Editing a minibinder against an ABC transporter related protein

The starting design is a 64-residue minibinder that lays two helices against its target, an ABC transporter related protein from Thermoprotei. All structures and outcomes here are computed predictions, not assay results.

Target: MSAPAVEIRDLWFKYLMAEDWTLKNLNLTVERGEFVVLMGPSGCGKSTLMYILTGIIPNMVKGTIKGTVRILGRDILKLQPQEIVRDVGFVFQNPDSQIIMPSVLEEVIFGLENLGLPPDEIRERAEEIIKYVGLWEKKDLSPWSLSAGERQILAIASVLALRPKVMILDEPTSMLDHRGTRRVLDLLDRLKRDYQMTIIVVEHRIEWASKIADKIVIMDKGEFVAVGKPSEVFSNYELIMRVGVRPPMISEVFYKLMDKGVRVDRIPVTAREAVELIKGRLSGGR

Starting design: MTELERLEAELRRIRAKIEAVARKLLRLFFAGRNQSPEAKRAAAEHTNLLKQEMIVMHKIKELQ

This is the structural model for those sequences.
Amino acid sequence: MSAPAVEIRDLWFKYLMAEDWTLKNLNLTVERGEFVVLMGPSGCGKSTLMYILTGIIPNMVKGTIKGTVRILGRDILKLQPQEIVRDVGFVFQNPDSQIIMPSVLEEVIFGLENLGLPPDEIRERAEEIIKYVGLWEKKDLSPWSLSAGERQILAIASVLALRPKVMILDEPTSMLDHRGTRRVLDLLDRLKRDYQMTIIVVEHRIEWASKIADKIVIMDKGEFVAVGKPSEVFSNYELIMRVGVRPPMISEVFYKLMDKGVRVDRIPVTAREAVELIKGRLSGGR
Amino acid sequence: MTELERLEAELRRIRAKIEAVARKLLRLFFAGRNQSPEAKRAAAEHTNLLKQEMIVMHKIKELQ
């Protein structure tokens, strides 16, 4: 049997000289091909968890670590950086922090050159990925002539070219308008389907991500306070309100219906799910 | 401006710097430059900023 994509067991972490734990007894299993959305209020430990999953902790940032973190069966706290970056890709919130080359084509090629592949294979992979993400007609343009959404697509493409098994994205849509957000999320959904890629996204715009997420993880004060499918997590509205995470709009409507005494079989997270529940009631399905 | 307000503003500035240095460390790590002199300086700066944050947080706690 294949090891899980990510396995976190009894993880504690505090920074050097810190008095308090930033991460407190975390436990999580992410299966291969799962799409996970990590949520929580500012300062709850999300960034610190990402630093551990990427290997920046402990390789560049010191602290006290207890427990284990395994990626594809290997304890990443004991791996060399070169071993980690083969399997783990990272996408920054601001694509300008990631994009460095003067053209779309060159940016994707730059990522590939570290693999030691023959030049013909590098060219073939770059063409395939740029076409896949929909930027082929702009391959010779400067990244800075692209929209913000297109620049984020390019950043994802440069990471995707390395064929990581796990992709971690730090608020990839937070700086984007509605159109750019849709394009990025559509690409991530396609990556899940076409590459069976394990994807971990830190996001606060739950409306879009909840449609494709297999698992929602909510952090608060260094702990995982909820883990489950979107409908399961958002059914616990007392927890959601306490932590201050905003649920999908349709879920909130159903919260209000329940407060007024309407019996509801489950809390939907999309409008489509809500329509199905309503149709069942109208057709006599009690 | 009260001493609490001054300390809270200082805390916000320190936290912004911590975030910026952490992003620099991530960039250097994924570029294969985690053992470079630049990476070592950034890691030391990150540690120093965490110490500054702790000191300011302690002062704020003492005022309350």

On the binder's first helix, Ala22, Leu25, Leu26, Phe29 and Phe30 meet a largely nonpolar target surface including Tyr51, Ile56, Met60, Val85 and Phe90. On its second, His46, Leu50 and Met54 reach the target's Tyr15, Val61 and Met17.

Each candidate edits the working design, the best so far. Edited residues belong to the binder, and the residues they touch belong to the target.

1. Q: Leu25 packs against Ile56 and Met60. What does Leu25Phe do to predicted binding strength? A: It decreases sharply. No reliable pose emerges, perhaps because a rigid ring cannot fit where leucine does.

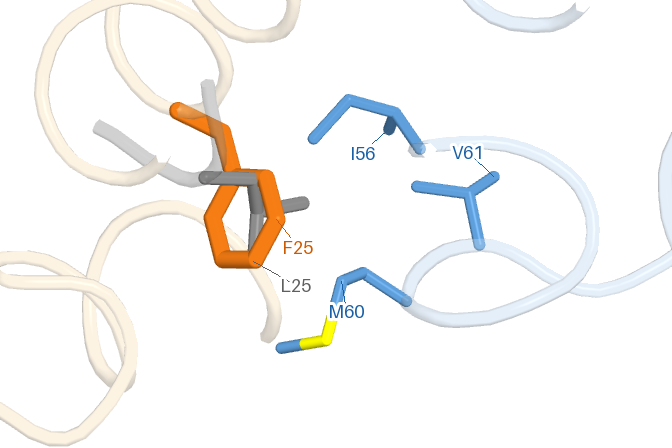
Leu25Phe near Ile56, Met60 and Val61, with the old side chain gray, the new one orange and target residues blue. Here and below, any dashes link polar atoms that lie close in one sampled model; the description keeps to bonds found in a majority of the models.

2. Q: How does predicted affinity respond to Leu25Tyr, at that same contact with Ile56 and Met60? A: It falls. The pose is again uncertain, suggesting little room for aromatic rings here.

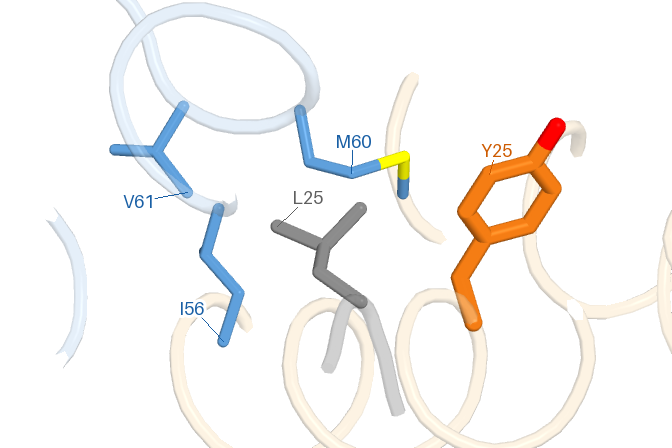
Leu25Tyr with the target's Ile56, Met60 and Val61.

3. Q: His46 touches Tyr15 and Val61. Claim: His46Trp improves predicted binding. Agree or disagree? A: Disagree; it is about equal. Tryptophan keeps Val61 and trades Tyr15 for Tyr51 and Ile56, apparently an even exchange. His46 stays.

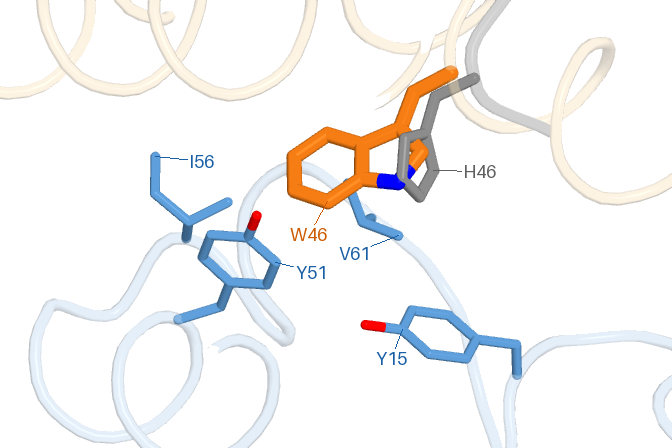
His46Trp with the target's Tyr15, Tyr51, Ile56 and Val61.

4. Q: Leu26 nestles among Tyr51, Thr54, Ile56, Phe90 and Phe92. Should we worry about Leu26Lys? A: Yes, binding is predicted to worsen. The binder finds no convincing placement, probably because burying a charge among these side chains is costly.

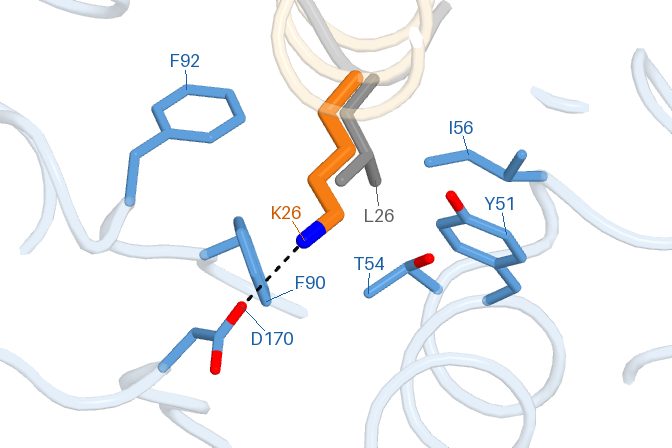
Leu26Lys with the target's Tyr51, Thr54, Ile56, Phe90, Phe92 and Asp170.

5. Q: Phe30 rests on Thr54, Val85 and Phe90. Should the Phe30Trp candidate count as a downgrade? A: Yes, a predicted downgrade. Its pose is unresolved, and the double ring may be too wide.

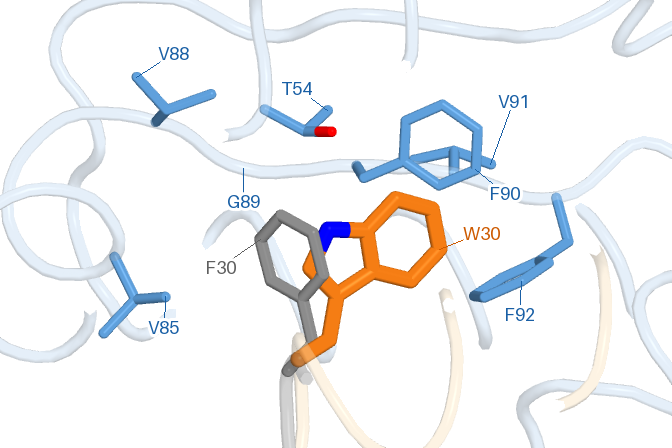
Phe30Trp laid onto the earlier design's pose, near the target's Thr54, Val85 and Phe90.

6. Q: Could Phe30Tyr, at the same spot beside Thr54, Val85 and Phe90, boost binding? A: Yes, a boost is predicted. Tyrosine retains Val85 and Phe90, packs against Val88 in place of Thr54, and hydrogen-bonds to the Val88 backbone. The hydroxyl likely adds an anchor without widening the ring. Tyr30 joins the working design.

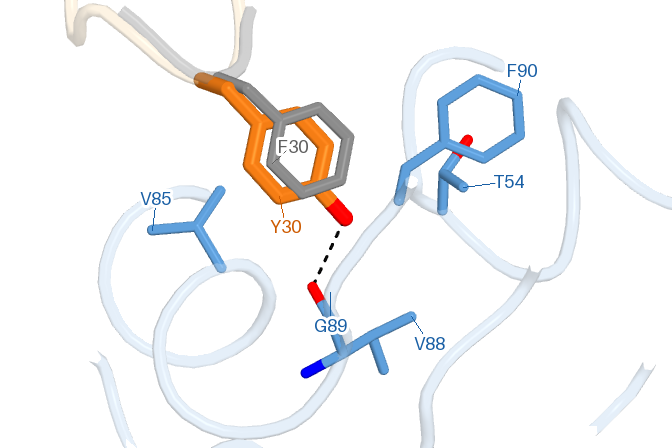
Phe30Tyr with the target's Thr54, Val85, Val88 and Phe90.

7. Q: Phe29 covers Gly55, Ile56, Asn59, Met60, Pro81 and Val85, while His46 touches Tyr15 and Val61. What impact do Phe29Glu and His46Asn have together? A: Predicted binding strength drops steeply, leaving no trustworthy pose. A carboxylate seems ill suited to Phe29's mostly nonpolar patch, but either edit could be responsible.

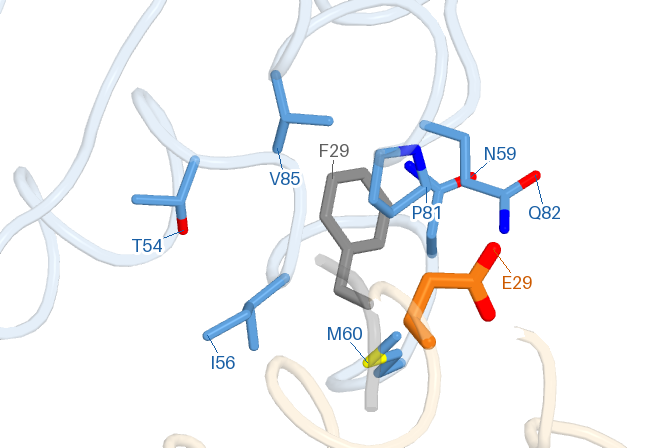
Phe29Glu with the target's Ile56, Met60, Pro81 and Val85.

8. Q: Leu25 now touches Met60, and Arg27 lies against Phe92 and Ser97. How does predicted affinity change with Leu25Ile plus Arg27Tyr? A: It falls a long way, and the placement is uncertain. Isoleucine's branching near the backbone may suit the helix poorly, or losing arginine may matter; this pair cannot tell us.

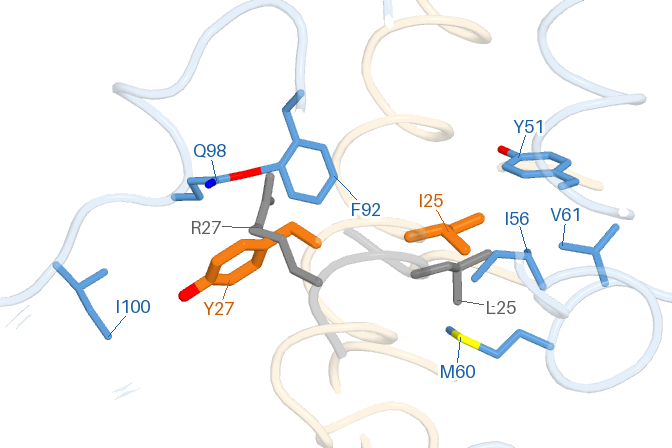
Leu25Ile and Arg27Tyr with the target's Ile56, Met60, Phe92 and Ile100.

9. Q: Ala43 only grazes Met60. Claim: the Ala43Gln candidate outdoes the working design. Agree or disagree? A: Agree, it is predicted to bind better. Glutamine packs against Met60 and hydrogen-bonds to its backbone, apparently spanning a gap that alanine cannot. Gln43 is carried forward alongside Tyr30.

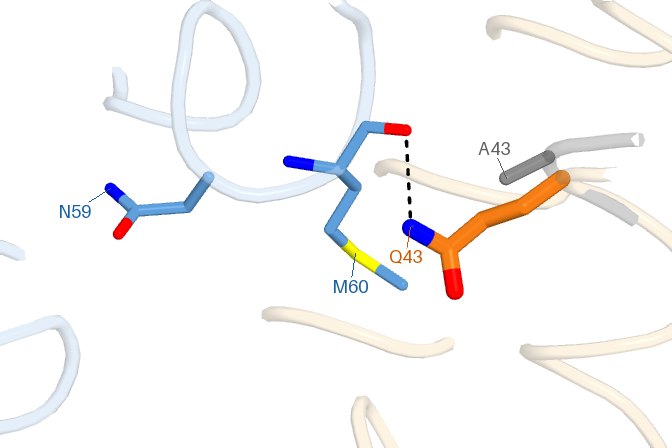
Ala43Gln with the target's Asn59 and Met60.

10. Q: Leu26 sits against Thr54, Ile56, Phe90 and Phe92. Is Leu26Arg cause for concern? A: Yes, binding is predicted to worsen greatly. As with lysine, no dependable pose appears, suggesting that this pocket resists long, positively charged side chains.

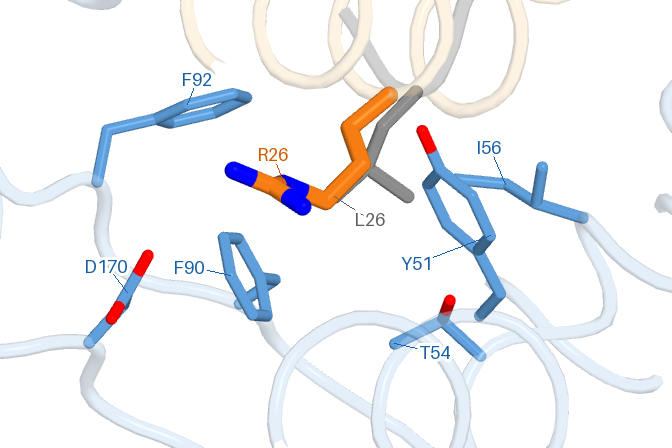
Leu26Arg with the target's Thr54, Ile56, Phe90, Phe92 and Asp170.

11. Q: The binder's Glu19 brushes Ser47 and Tyr51, and Arg27 touches Phe92. Is Glu19Gln with Arg27Tyr a step down? A: Yes, a large predicted downgrade. Gln19 just skims Tyr51, Tyr27 keeps Phe92 and adds Ile100, and the binder's Met54 loses the target's Met17. Both candidates containing Tyr27 fare badly, but neither isolates it.

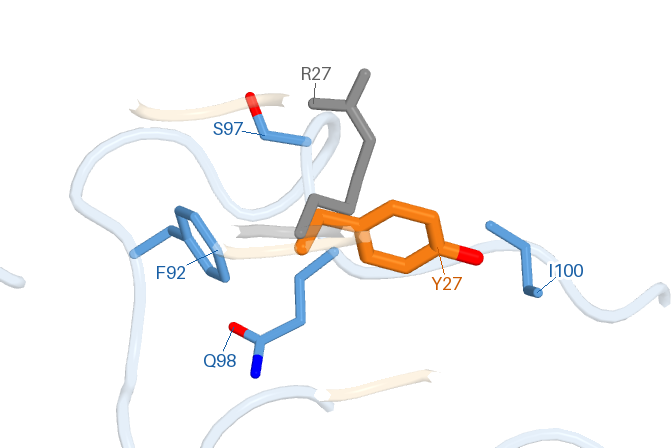
Arg27Tyr with the target's Phe92, Ser97, Gln98 and Ile100.

12. Q: His46 meets Tyr15 and Val61, and His58 lightly touches the target's Glu19. Could His46Tyr with His58Arg strengthen binding? A: No, the prediction is much weaker binding. Tyr46 keeps only Val61, Arg58 holds no lasting contact, and the binder's Met54 loses Met17. The second helix may sit less snugly, through either edit or both.

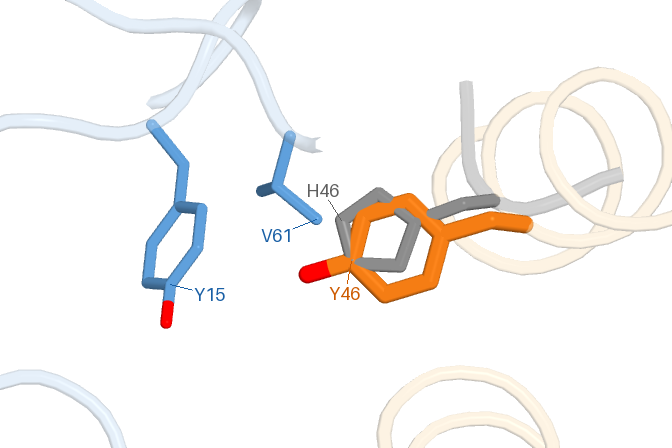
His46Tyr with the target's Tyr15 and Val61.

13. Q: Ala22 packs against Tyr51. What is the impact of Ala22Tyr? A: Predicted binding strength decreases greatly. Yet tyrosine touches Tyr15, Tyr51 and Val61 and hydrogen-bonds to Tyr15, while the binder's Arg23 gains a hydrogen bond to Gln93. The binder's His46 loses Tyr15, so the ring may crowd its neighbor, though the contacts do not explain so large a drop.

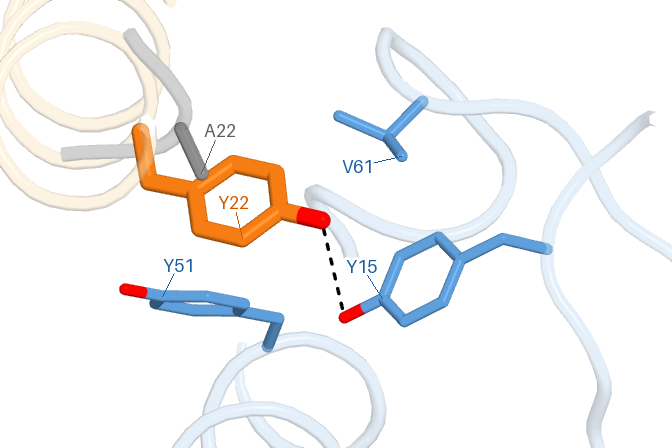
Ala22Tyr with the target's Tyr15, Tyr51 and Val61.

14. Q: Leu50 leans on Tyr15. What happens to predicted affinity with Leu50Phe? A: It falls steeply. Phenylalanine still touches Tyr15, but the binder's His46 no longer does, and its Tyr30 loses Thr54 and Phe90. The extra bulk plausibly shifts the whole binder.

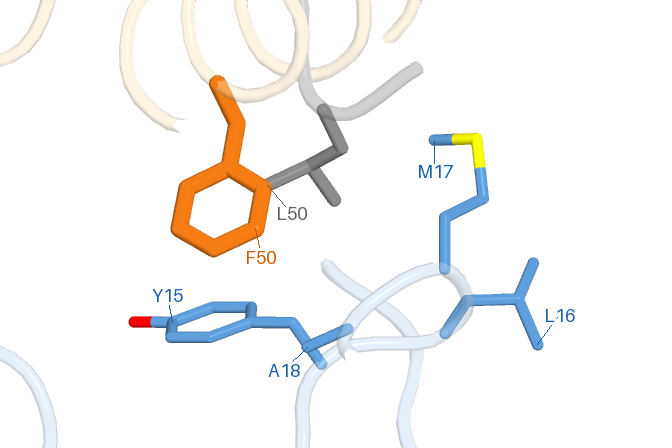
Leu50Phe with the target's Tyr15, Leu16, Met17 and Ala18.

15. Q: Leu26 contacts Thr54, Ile56, Phe90 and Phe92, and Lys51 contacts Met17. Claim: Leu26Val with Lys51Tyr makes a better candidate. Agree or disagree? A: Disagree; it is predicted to bind worse. Val26 exchanges Thr54 for Tyr51, and Tyr51 of the binder keeps Met17. Shorter valine may underfill the pocket, but the two effects cannot be separated.

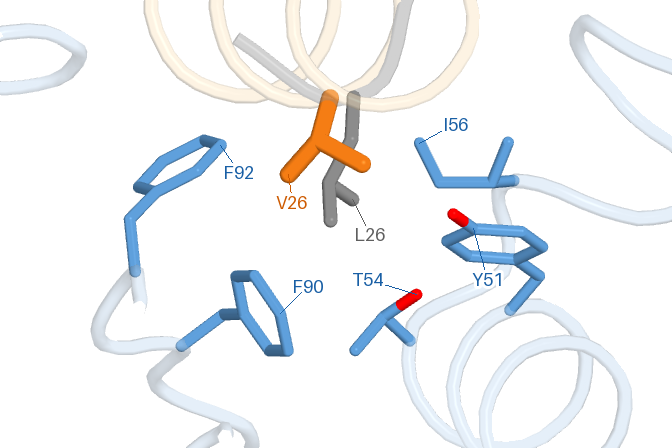
Leu26Val with the target's Tyr51, Thr54, Ile56, Phe90 and Phe92.

16. Q: Phe29 spans Gly55, Ile56, Asn59, Met60, Pro81 and Val85. Should Phe29Tyr worry us? A: No, predicted binding is about unchanged. Tyrosine gives up Asn59, but packs against Thr54 and hydrogen-bonds to its backbone. That bond may only repay the cost of taking the hydroxyl out of water. The working design retains Phe29.

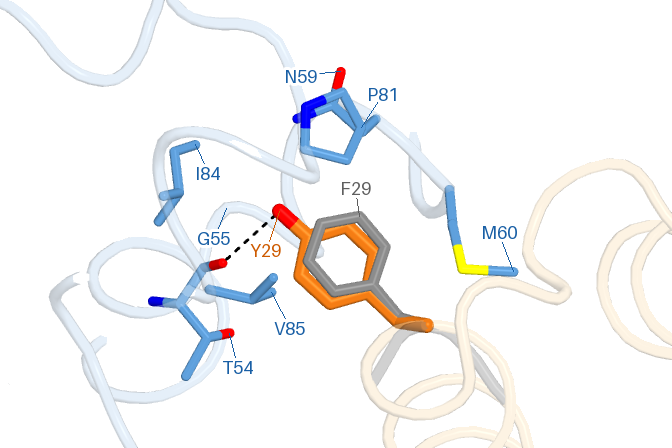
Phe29Tyr with the target's Thr54, Gly55, Met60, Pro81 and Val85.

17. Q: Lys24 has no stable target contact, and Phe29 occupies that same patch from Gly55 to Val85. Is Lys24Glu with Phe29His a downgrade? A: No, a predicted upgrade, and both edits are kept. His29 hydrogen-bonds to the Thr54 backbone and packs against Ile56, Met60, Pro81 and Val85, while Glu24 stays off the target. The smaller ring may make that bond more comfortably than tyrosine, or Glu24 may help through charge; neither is tested alone.

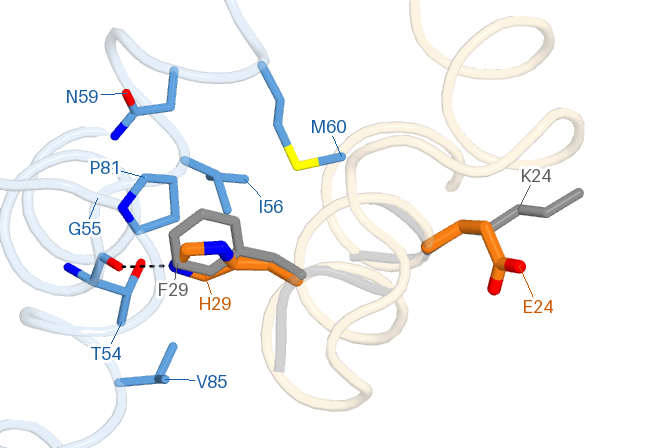
Phe29His and Lys24Glu with the target's Thr54, Ile56, Met60, Pro81 and Val85.

The best design overall carries Lys24Glu, Phe29His, Phe30Tyr and Ala43Gln. It is predicted to bind far better than the start, with a confidently modelled interface.

Final design: MTELERLEAELRRIRAKIEAVARELLRLHYAGRNQSPEAKRAQAEHTNLLKQEMIVMHKIKELQ

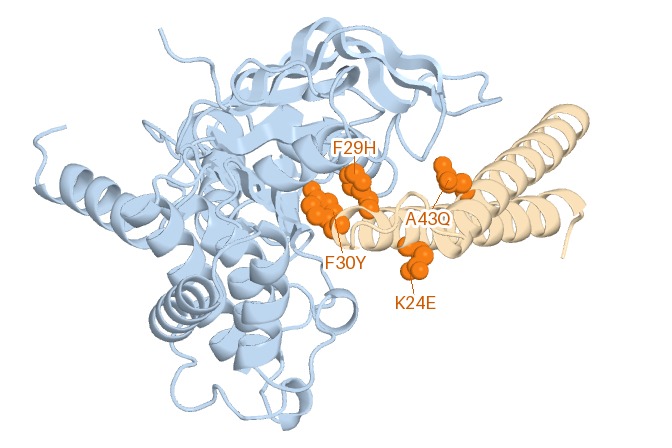
The final complex, with the target pale blue, the binder pale orange and side chains that differ from the start as orange spheres.

What does this target want? The predictions favor a close-fitting nonpolar center: binder Leu25 on the target's Met60, Leu26 among Thr54, Ile56, Phe90 and Phe92, and Ala22 against Tyr51. Around it, they favor side chains that both pack and hydrogen-bond to the target's backbone: binder Tyr30 to Val88, Gln43 to Met60 and, with less certain credit, His29 to Thr54.

Along the second helix, the favored design keeps His46 and Leu50 on the target's Tyr15, though tryptophan is tolerated at 46, and Lys51 and Met54 on its Met17. It also has salt bridges, untested by any edit, from binder Arg23 to target Asp170 and from binder Lys61 to target Glu19.

The predictions argue against aromatic rings at binder positions 22, 25 and 50, tryptophan at 30 and positive charge at 26. Paired edits also cast doubt on Tyr27 and Glu29. Added contacts alone do not ensure a better prediction, especially when existing ones are lost.